# Designing a minibinder for an Alloprevotella peptidase

The target is a peptidase from Alloprevotella, possibly a single domain of it. Every structure and every ranking below is a computer prediction, and none has been tested at the bench.

Target sequence: MIDGVEGTVKYDHSTKTLTLDNATIKTSDKAAISIKQAMNIKVVGKCKVDAGDFTTIVSTEPFRIYSERNELDDQGLDVVSGDCAIFMNHTDLIIEKDKSTLTIKGDCTRVTAEGKGGSICSIVKLTLDGCAVTQPKGAAFDASLQGIALNGELVTSKVVIEKTPTAIEHAKTDALAAKDGIFTLSGVKLNGEVKDLPKGIYIVNGKKFVKK

The site joins a small nonpolar patch on the target (V58, F87, C121, L154) to loops that carry acids (D53, D83, E153) and exposed backbone. The binder is a 70-residue minibinder.

Starting binder sequence: MEILSVQKLLDENERSYYLIRVRDDEGREKEVRIRSGPPPSMSEENITAHLEGGNIYVEQNGKLYIARAQ

Structure prediction before any mutation:
Amino acid sequence: MIDGVEGTVKYDHSTKTLTLDNATIKTSDKAAISIKQAMNIKVVGKCKVDAGDFTTIVSTEPFRIYSERNELDDQGLDVVSGDCAIFMNHTDLIIEKDKSTLTIKGDCTRVTAEGKGGSICSIVKLTLDGCAVTQPKGAAFDASLQGIALNGELVTSKVVIEKTPTAIEHAKTDALAAKDGIFTLSGVKLNGEVKDLPKGIYIVNGKKFVKK
Amino acid sequence: MEILSVQKLLDENERSYYLIRVRDDEGREKEVRIRSGPPPSMSEENITAHLEGGNIYVEQNGKLYIARAQ
Repeated sequence: MIDGVEGTVKYDHSTKTLTLDNATIKTSDKAAISIKQAMNIKVVGKCKVDAGDFTTIVSTEPFRIYSERNELDDQGLDVVSGDCAIFMNHTDLIIEKDKSTLTIKGDCTRVTAEGKGGSICSIVKLTLDGCAVTQPKGAAFDASLQGIALNGELVTSKVVIEKTPTAIEHAKTDALAAKDGIFTLSGVKLNGEVKDLPKGIYIVNGKKFVKK
Repeated sequence: MEILSVQKLLDENERSYYLIRVRDDEGREKEVRIRSGPPPSMSEENITAHLEGGNIYVEQNGKLYIARAQ
């Protein structure tokens, strides 16, 4: 891949939104996207960002990845790095909780991240709206490791975050029926007690539970 | 030697590393950096460290310490 930008990349200062429209951003000596203020990444069509041996998306501020609905449901962002794919905390800065929040609104977009130094790293809070981590199986956000982890280690393979179709959600519910603990229907394990849960449907100790 | 903390950070070139804070045998605090990706090990003065299999191995004066061991 030759360095540079293909497709359309546009920043709207008034909405603090970077729109990627069928865009490919390739760099070889720096990050592809560097975020220094709270903002949005709006994904239109199929987009890819790749910083080679460098961390690809670097942020010191909260940001949100989303797409607007389209009829084809074919929108996605692939984030690739020979180092970290997505990283929110920088060198020797004191990390504040509200400055290290990543939100992925995945009801209309699919986000993948693959970084040989860590796929999704240095995140204090990860919010998944309308979506879940579906690959690798069993991978999830681990607050103590500050990233997407599997078996106590940050994932360095491809992480897939996508909407949970009805068929996939039913399969995850069946698999969760055999597990102790409190889980969402999307398979995310929740800490805490049932009394503190918001109204909704959960899997509690392998059984479907409706919190009223 | 005593390992005080291990932290994953980016350098000024957006390359990731682990910053390991240690207290040496004279009671002085020092920092050791190792890369999160290849190469997995680095040396700093009297202290060497490397990353292998999810563990960070730190050595000083023939003594070996392991951080993030499973």

In the starting model, binder L10 sits against target T55, V58, F87 and H90. K8 lies beside it on F87, C121 and L154. E14, R15 and S16 hold the target's loops, mostly through hydrogen bonds and charge.

## 1. L10->W with E14->D

This mutant ranks far lower than the starting design, which stays the running best. L10 fills the space between target T55, V58, F87 and H90, while E14 bonds to A31 and T55 and touches V58. With W10 and D14, the model no longer places the binder reliably. The much larger W probably fits poorly where L sat, though D14 may share the blame.

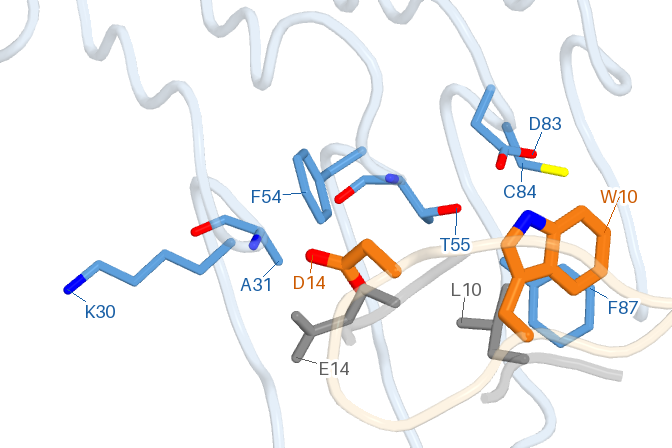
L10->W and E14->D, old side chains gray and new ones orange, near target residues F87, T55 and A31 in blue. In every panel, a dashed line is a polar contact in that particular model; the description keeps to bonds found in a majority of the models.

## 2. L10->Y with E12->L

The mutant ranks far lower, and the running best is unchanged. Position 10 again trades its contacts with T55, V58, F87 and H90 for an untrustworthy placement. E12 has no lasting target contact to lose. Y is bulkier than L and brings a polar hydroxyl, which may suit this mostly nonpolar spot badly.

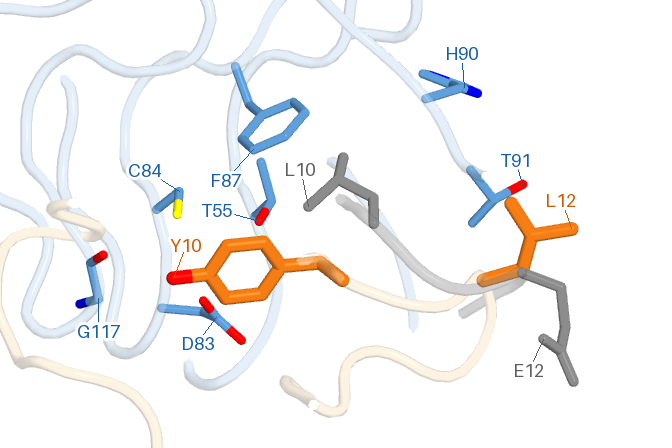
L10->Y and E12->L laid onto the earlier pose, near target residues T55, F87 and H90.

## 3. N13->S with R15->M

Here the mutant ranks lower, so both edits are dropped. N13 only grazes target F54. R15 does more: its side chain bonds to the backbone of D53, lies on F54 and pairs with the acid D83. M15 has no charge to offer D83, a likely part of the loss, but the mutant's pose is too uncertain to confirm it.

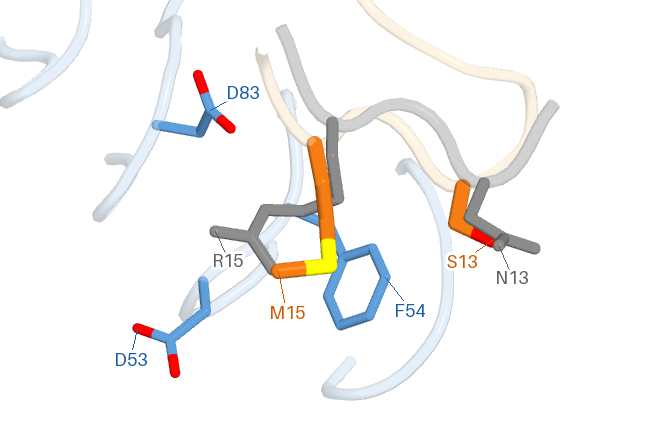
N13->S and R15->M laid onto the earlier pose, near target residues D53, F54 and D83.

## 4. K8->V with D11->N

This pair ranks lower than the running best and is not kept. K8 covers target F87, C121 and L154, and its side chain bonds to the backbone of G117; D11 makes no steady contact. V is much shorter than K and probably covers less of that surface, although no dependable pose shows what replaces the old contacts.

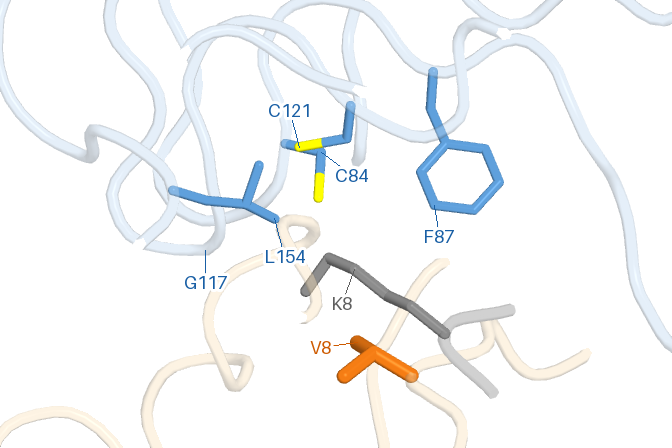
K8->V laid onto the earlier pose, near target residues F87, G117, C121 and L154.

## 5. Q7->H, E14->K, G37->I and N61->K

The mutant ranks far higher and becomes the running best, with all four edits carried forward. K14 keeps the backbone bonds to target T55 but gives up E14's contacts with A31 and V58. I37 now rests on D83, and K61 forms a salt bridge with E153, as opposite charges should allow. H7 finds no steady partner. The pose also shifts, giving K8 a backbone bond to S122 and S41 a side-chain bond to the backbone of L154. The gain belongs to the set, since no edit is tested alone.

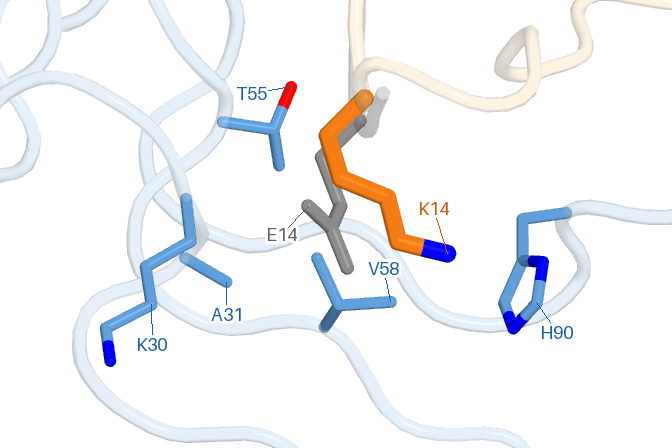
E14->K near target residues A31, T55 and V58.

## 6. K8->H with K14->P

This mutant ranks higher and is the new running best. H8 stays on target F87 and C121 but loses K8's contact with L154 and its bonds to G117 and S122. P14 settles on K30, A31, T55 and V58 and keeps one backbone pairing with T55. R15 loses its salt bridge with D83. The nonpolar P14 plausibly suits A31 and V58 better than a charged K, enough to offset the losses, but the two edits are not separated.

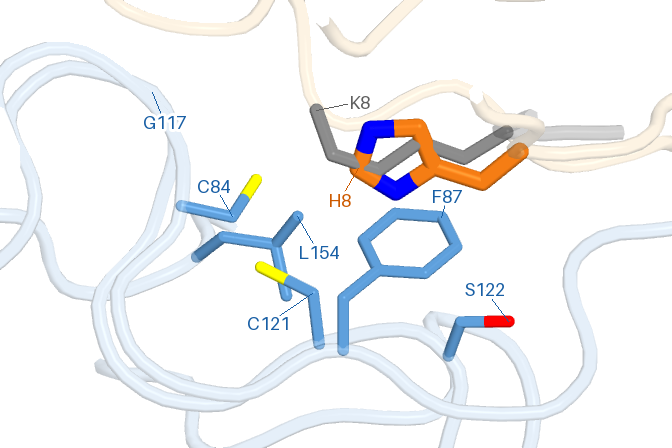
K8->H near target residues F87, G117, C121 and S122.

## 7. I20->V with E31->Q

The mutant ranks far lower, and the running best stands. Neither position touches the target before or after the edits, yet the binder adopts a different pose. The contacts do not explain the drop; any effect would have to come through the binder's own structure.

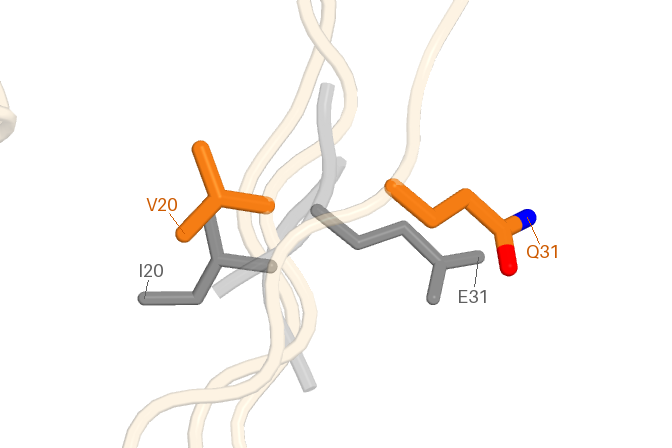
I20->V and E31->Q with the old binder laid onto the new pose, where no target residue is close enough to be drawn.

## 8. P38->D with N55->F

Ranked against the running best, this mutant falls far lower and is set aside. P38 makes only light contact with target K116 and T156, and N55 makes none that lasts. D38 could in principle attract the positive K116, but the model gives no reliable pose in which it does. The known contacts are too slight to account for so large a drop.

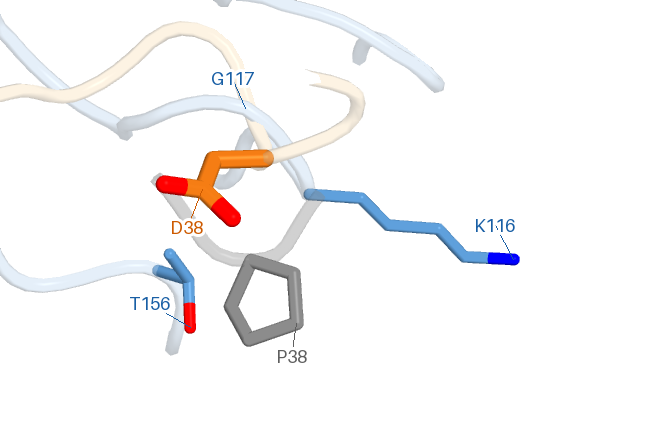
P38->D laid onto the earlier pose, near target residues K116, G117 and T156.

## 9. L19->V with K61->A

This one ranks lower, leaving the running best in place. L19 has no steady contact with the target in either form. K61's side chain bonds to the backbone of G152, and A61 has no polar group with which to replace that bond. P14 gains a backbone bond to T55 and I37 reaches G117, but these do not make up the difference. The lost bond is the likeliest cause, with L19->V not ruled out.

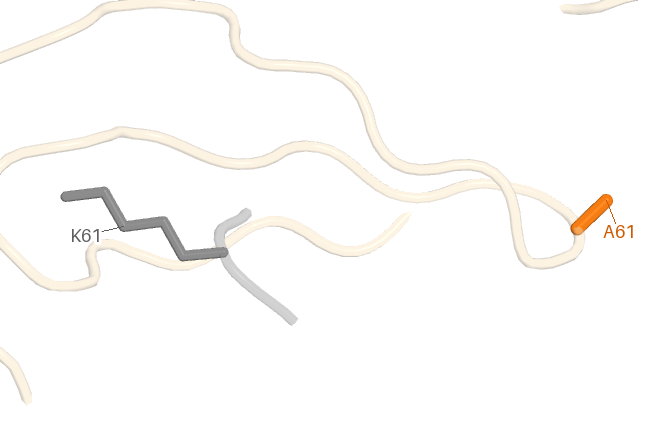
K61->A with the old binder laid onto the new pose, where no target residue is close enough to be drawn.

## 10. H7->W, L9->R, L10->V and P39->K

The four edits together rank far lower and are discarded. W7 gains contact with target D92, whereas R9 loses L9's hold there. V10 keeps F87 and adds N89, but leaves T55, V58 and H90. K39 abandons the surface that P39 covers on G117, L154 and T156. The smaller V10 and the charged K39 probably both leave nonpolar surface uncovered, though their shares cannot be divided.

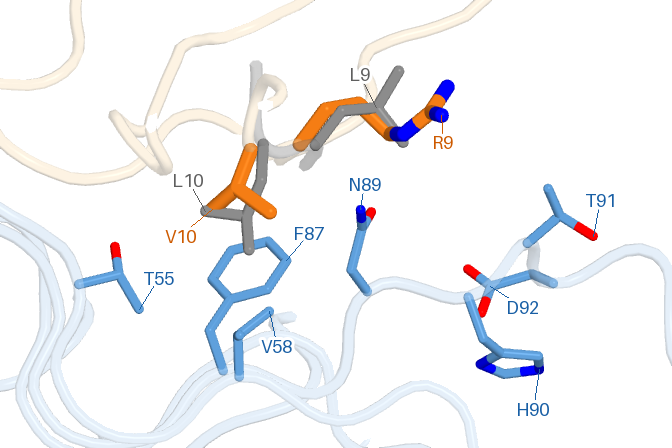
L9->R and L10->V near target residues V58, F87, H90 and D92.

## 11. L9->R with I37->L

This mutant ranks far lower and changes nothing in the running best. L9 sits against target D92 and I37 against K116; neither replacement is placed with confidence. R9 might be expected to attract the acidic D92, so charge alone does not explain the result. I and L are similarly nonpolar, which leaves the role of position 37 open.

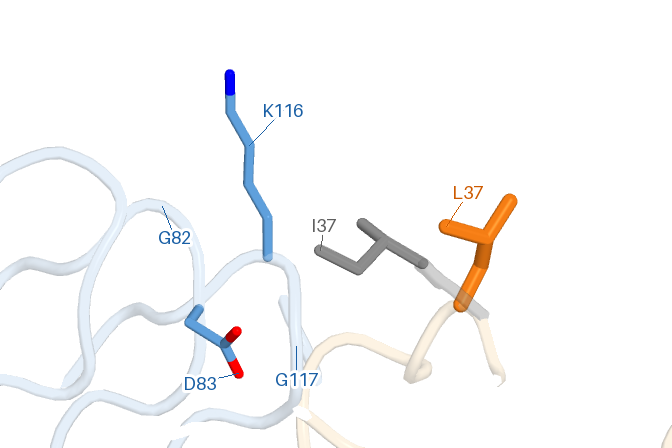
I37->L laid onto the earlier pose, near target residues D83, K116 and G117.

## 12. N13->D with P39->I

The mutant ranks lower, and both edits are left behind. D13 still lies on target F54, as N13 does. I39, however, loses P39's contacts with G117, L154 and T156, and S41 lets go of L145. New contacts from P14 to T55 and from I37 to G117 do not compensate. Because I is nonpolar too, greasiness alone evidently does not secure position 39.

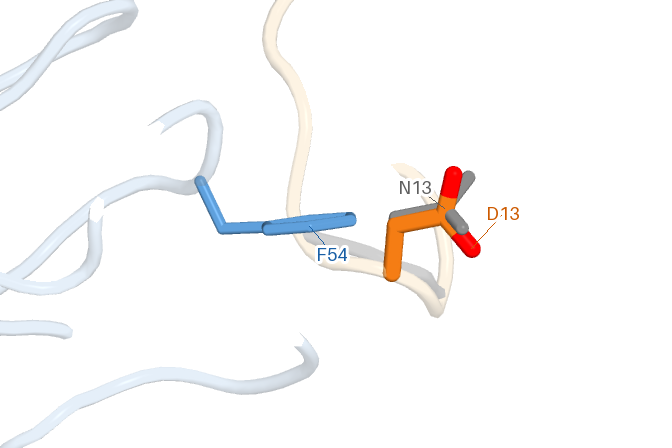
N13->D near target residue F54.

## 13. L19->R with P38->N

With these edits the binder ranks far lower, and the running best holds. L19 has no steady target contact, and P38 only brushes K116 and T156. The mutant's pose is unreliable, and the few contacts at stake do not explain the size of the fall.

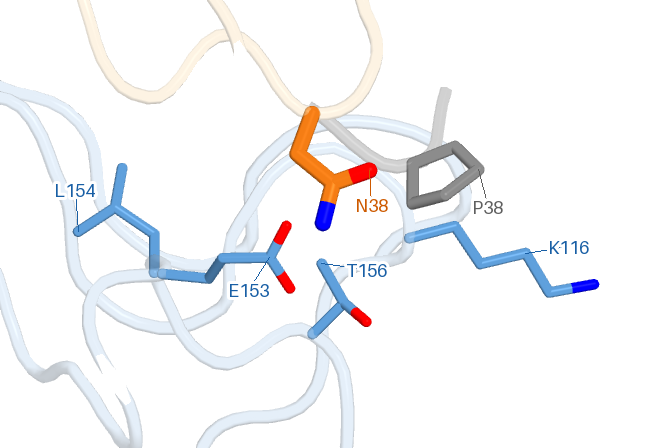
P38->N near target residues K116, L154 and T156.

## 14. L10->F, N13->F, N46->W and K61->Y

This mutant ranks far lower, so none of its edits is carried on. It puts four aromatic side chains where L10 covers the nonpolar patch, N13 meets target F54, N46 grazes L145, and K61 bonds to the backbone of G152. No trustworthy pose results. Added bulk probably crowds the interface, though the guilty position cannot be singled out.

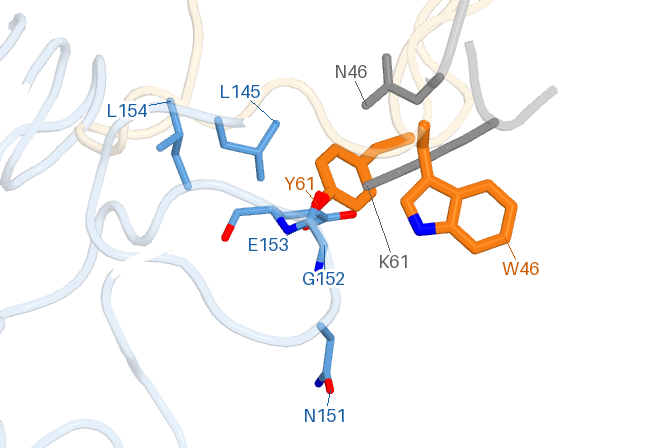
N46->W and K61->Y laid onto the earlier pose, near target residues L145, G152 and E153.

## 15. K30->R with E45->D

The mutant ranks higher and becomes the running best. R30, like K30, is positive and makes no steady target contact. D45 loses a faint touch on target S144, and S41 loses L145. In exchange, K61's side chain now also bonds to the backbone of N151. That extra bond may help, but the link to either edit is unclear.

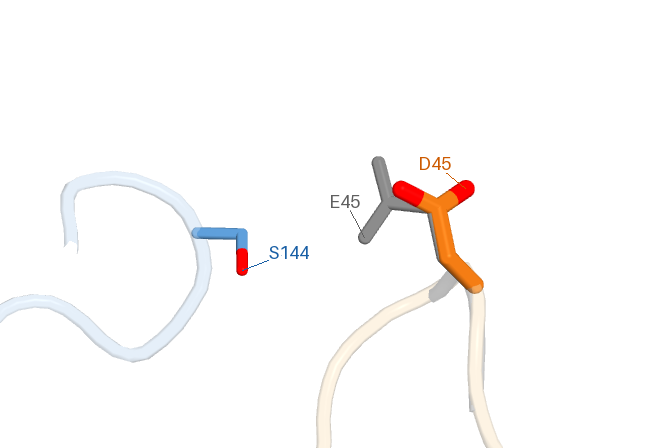
E45->D near target residue S144.

## The final design

The overall best is this last mutant, which ranks far higher than the starting design and has a confidently predicted interface.

Final binder sequence: MEILSVHHLLDENPRSYYLIRVRDDEGREREVRIRSIPPPSMSEDNITAHLEGGNIYVEQKGKLYIARAQ

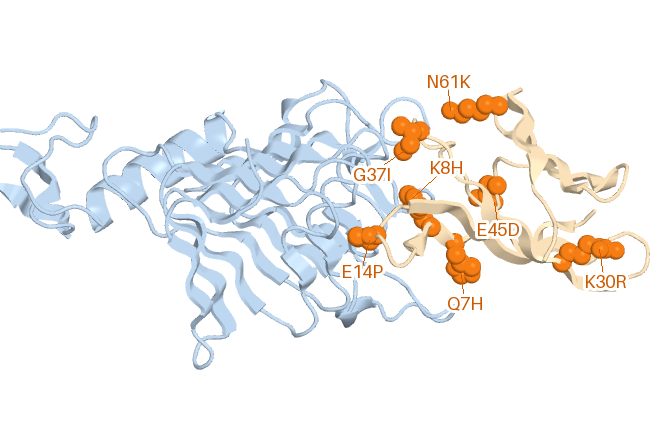
The whole final complex, with the target pale blue, the binder pale orange and the changed side chains as orange spheres.

## What this target wants from a binder

The predictions favor L10 at the center of the interface, over target T55, V58 and F87. W, Y, F and V there all rank lower, always alongside other edits, which hints that the size of L matters. Beside it, H8 suits F87 and C121, while V8 appears in a lower-ranked pair. L9 is best kept nonpolar: both mutants with R9 rank far lower.

At position 14, P covers A31 and V58 while its backbone pairs with T55. P39 should stay, since K and I both lose its contacts with G117, L154 and T156. P38 is also safer unchanged, though its light contacts do not say why.

Near the acids, positive charge has a place: R35 pairs with D83 in the final model, and K61 bonds to the backbone of N151 and G152. Both A61 and Y61 come in lower-ranked mutants. R15 and N13 still rest on F54, and their replacements have brought no gain. I37 arrives with a large improvement and touches K116, but its own share is unproven.

Above all, the predictions advise against extra bulk at position 10, charge at positions 9 and 39, and casual edits to residues facing away from the target, such as I20 and E31, which can coincide with a changed pose.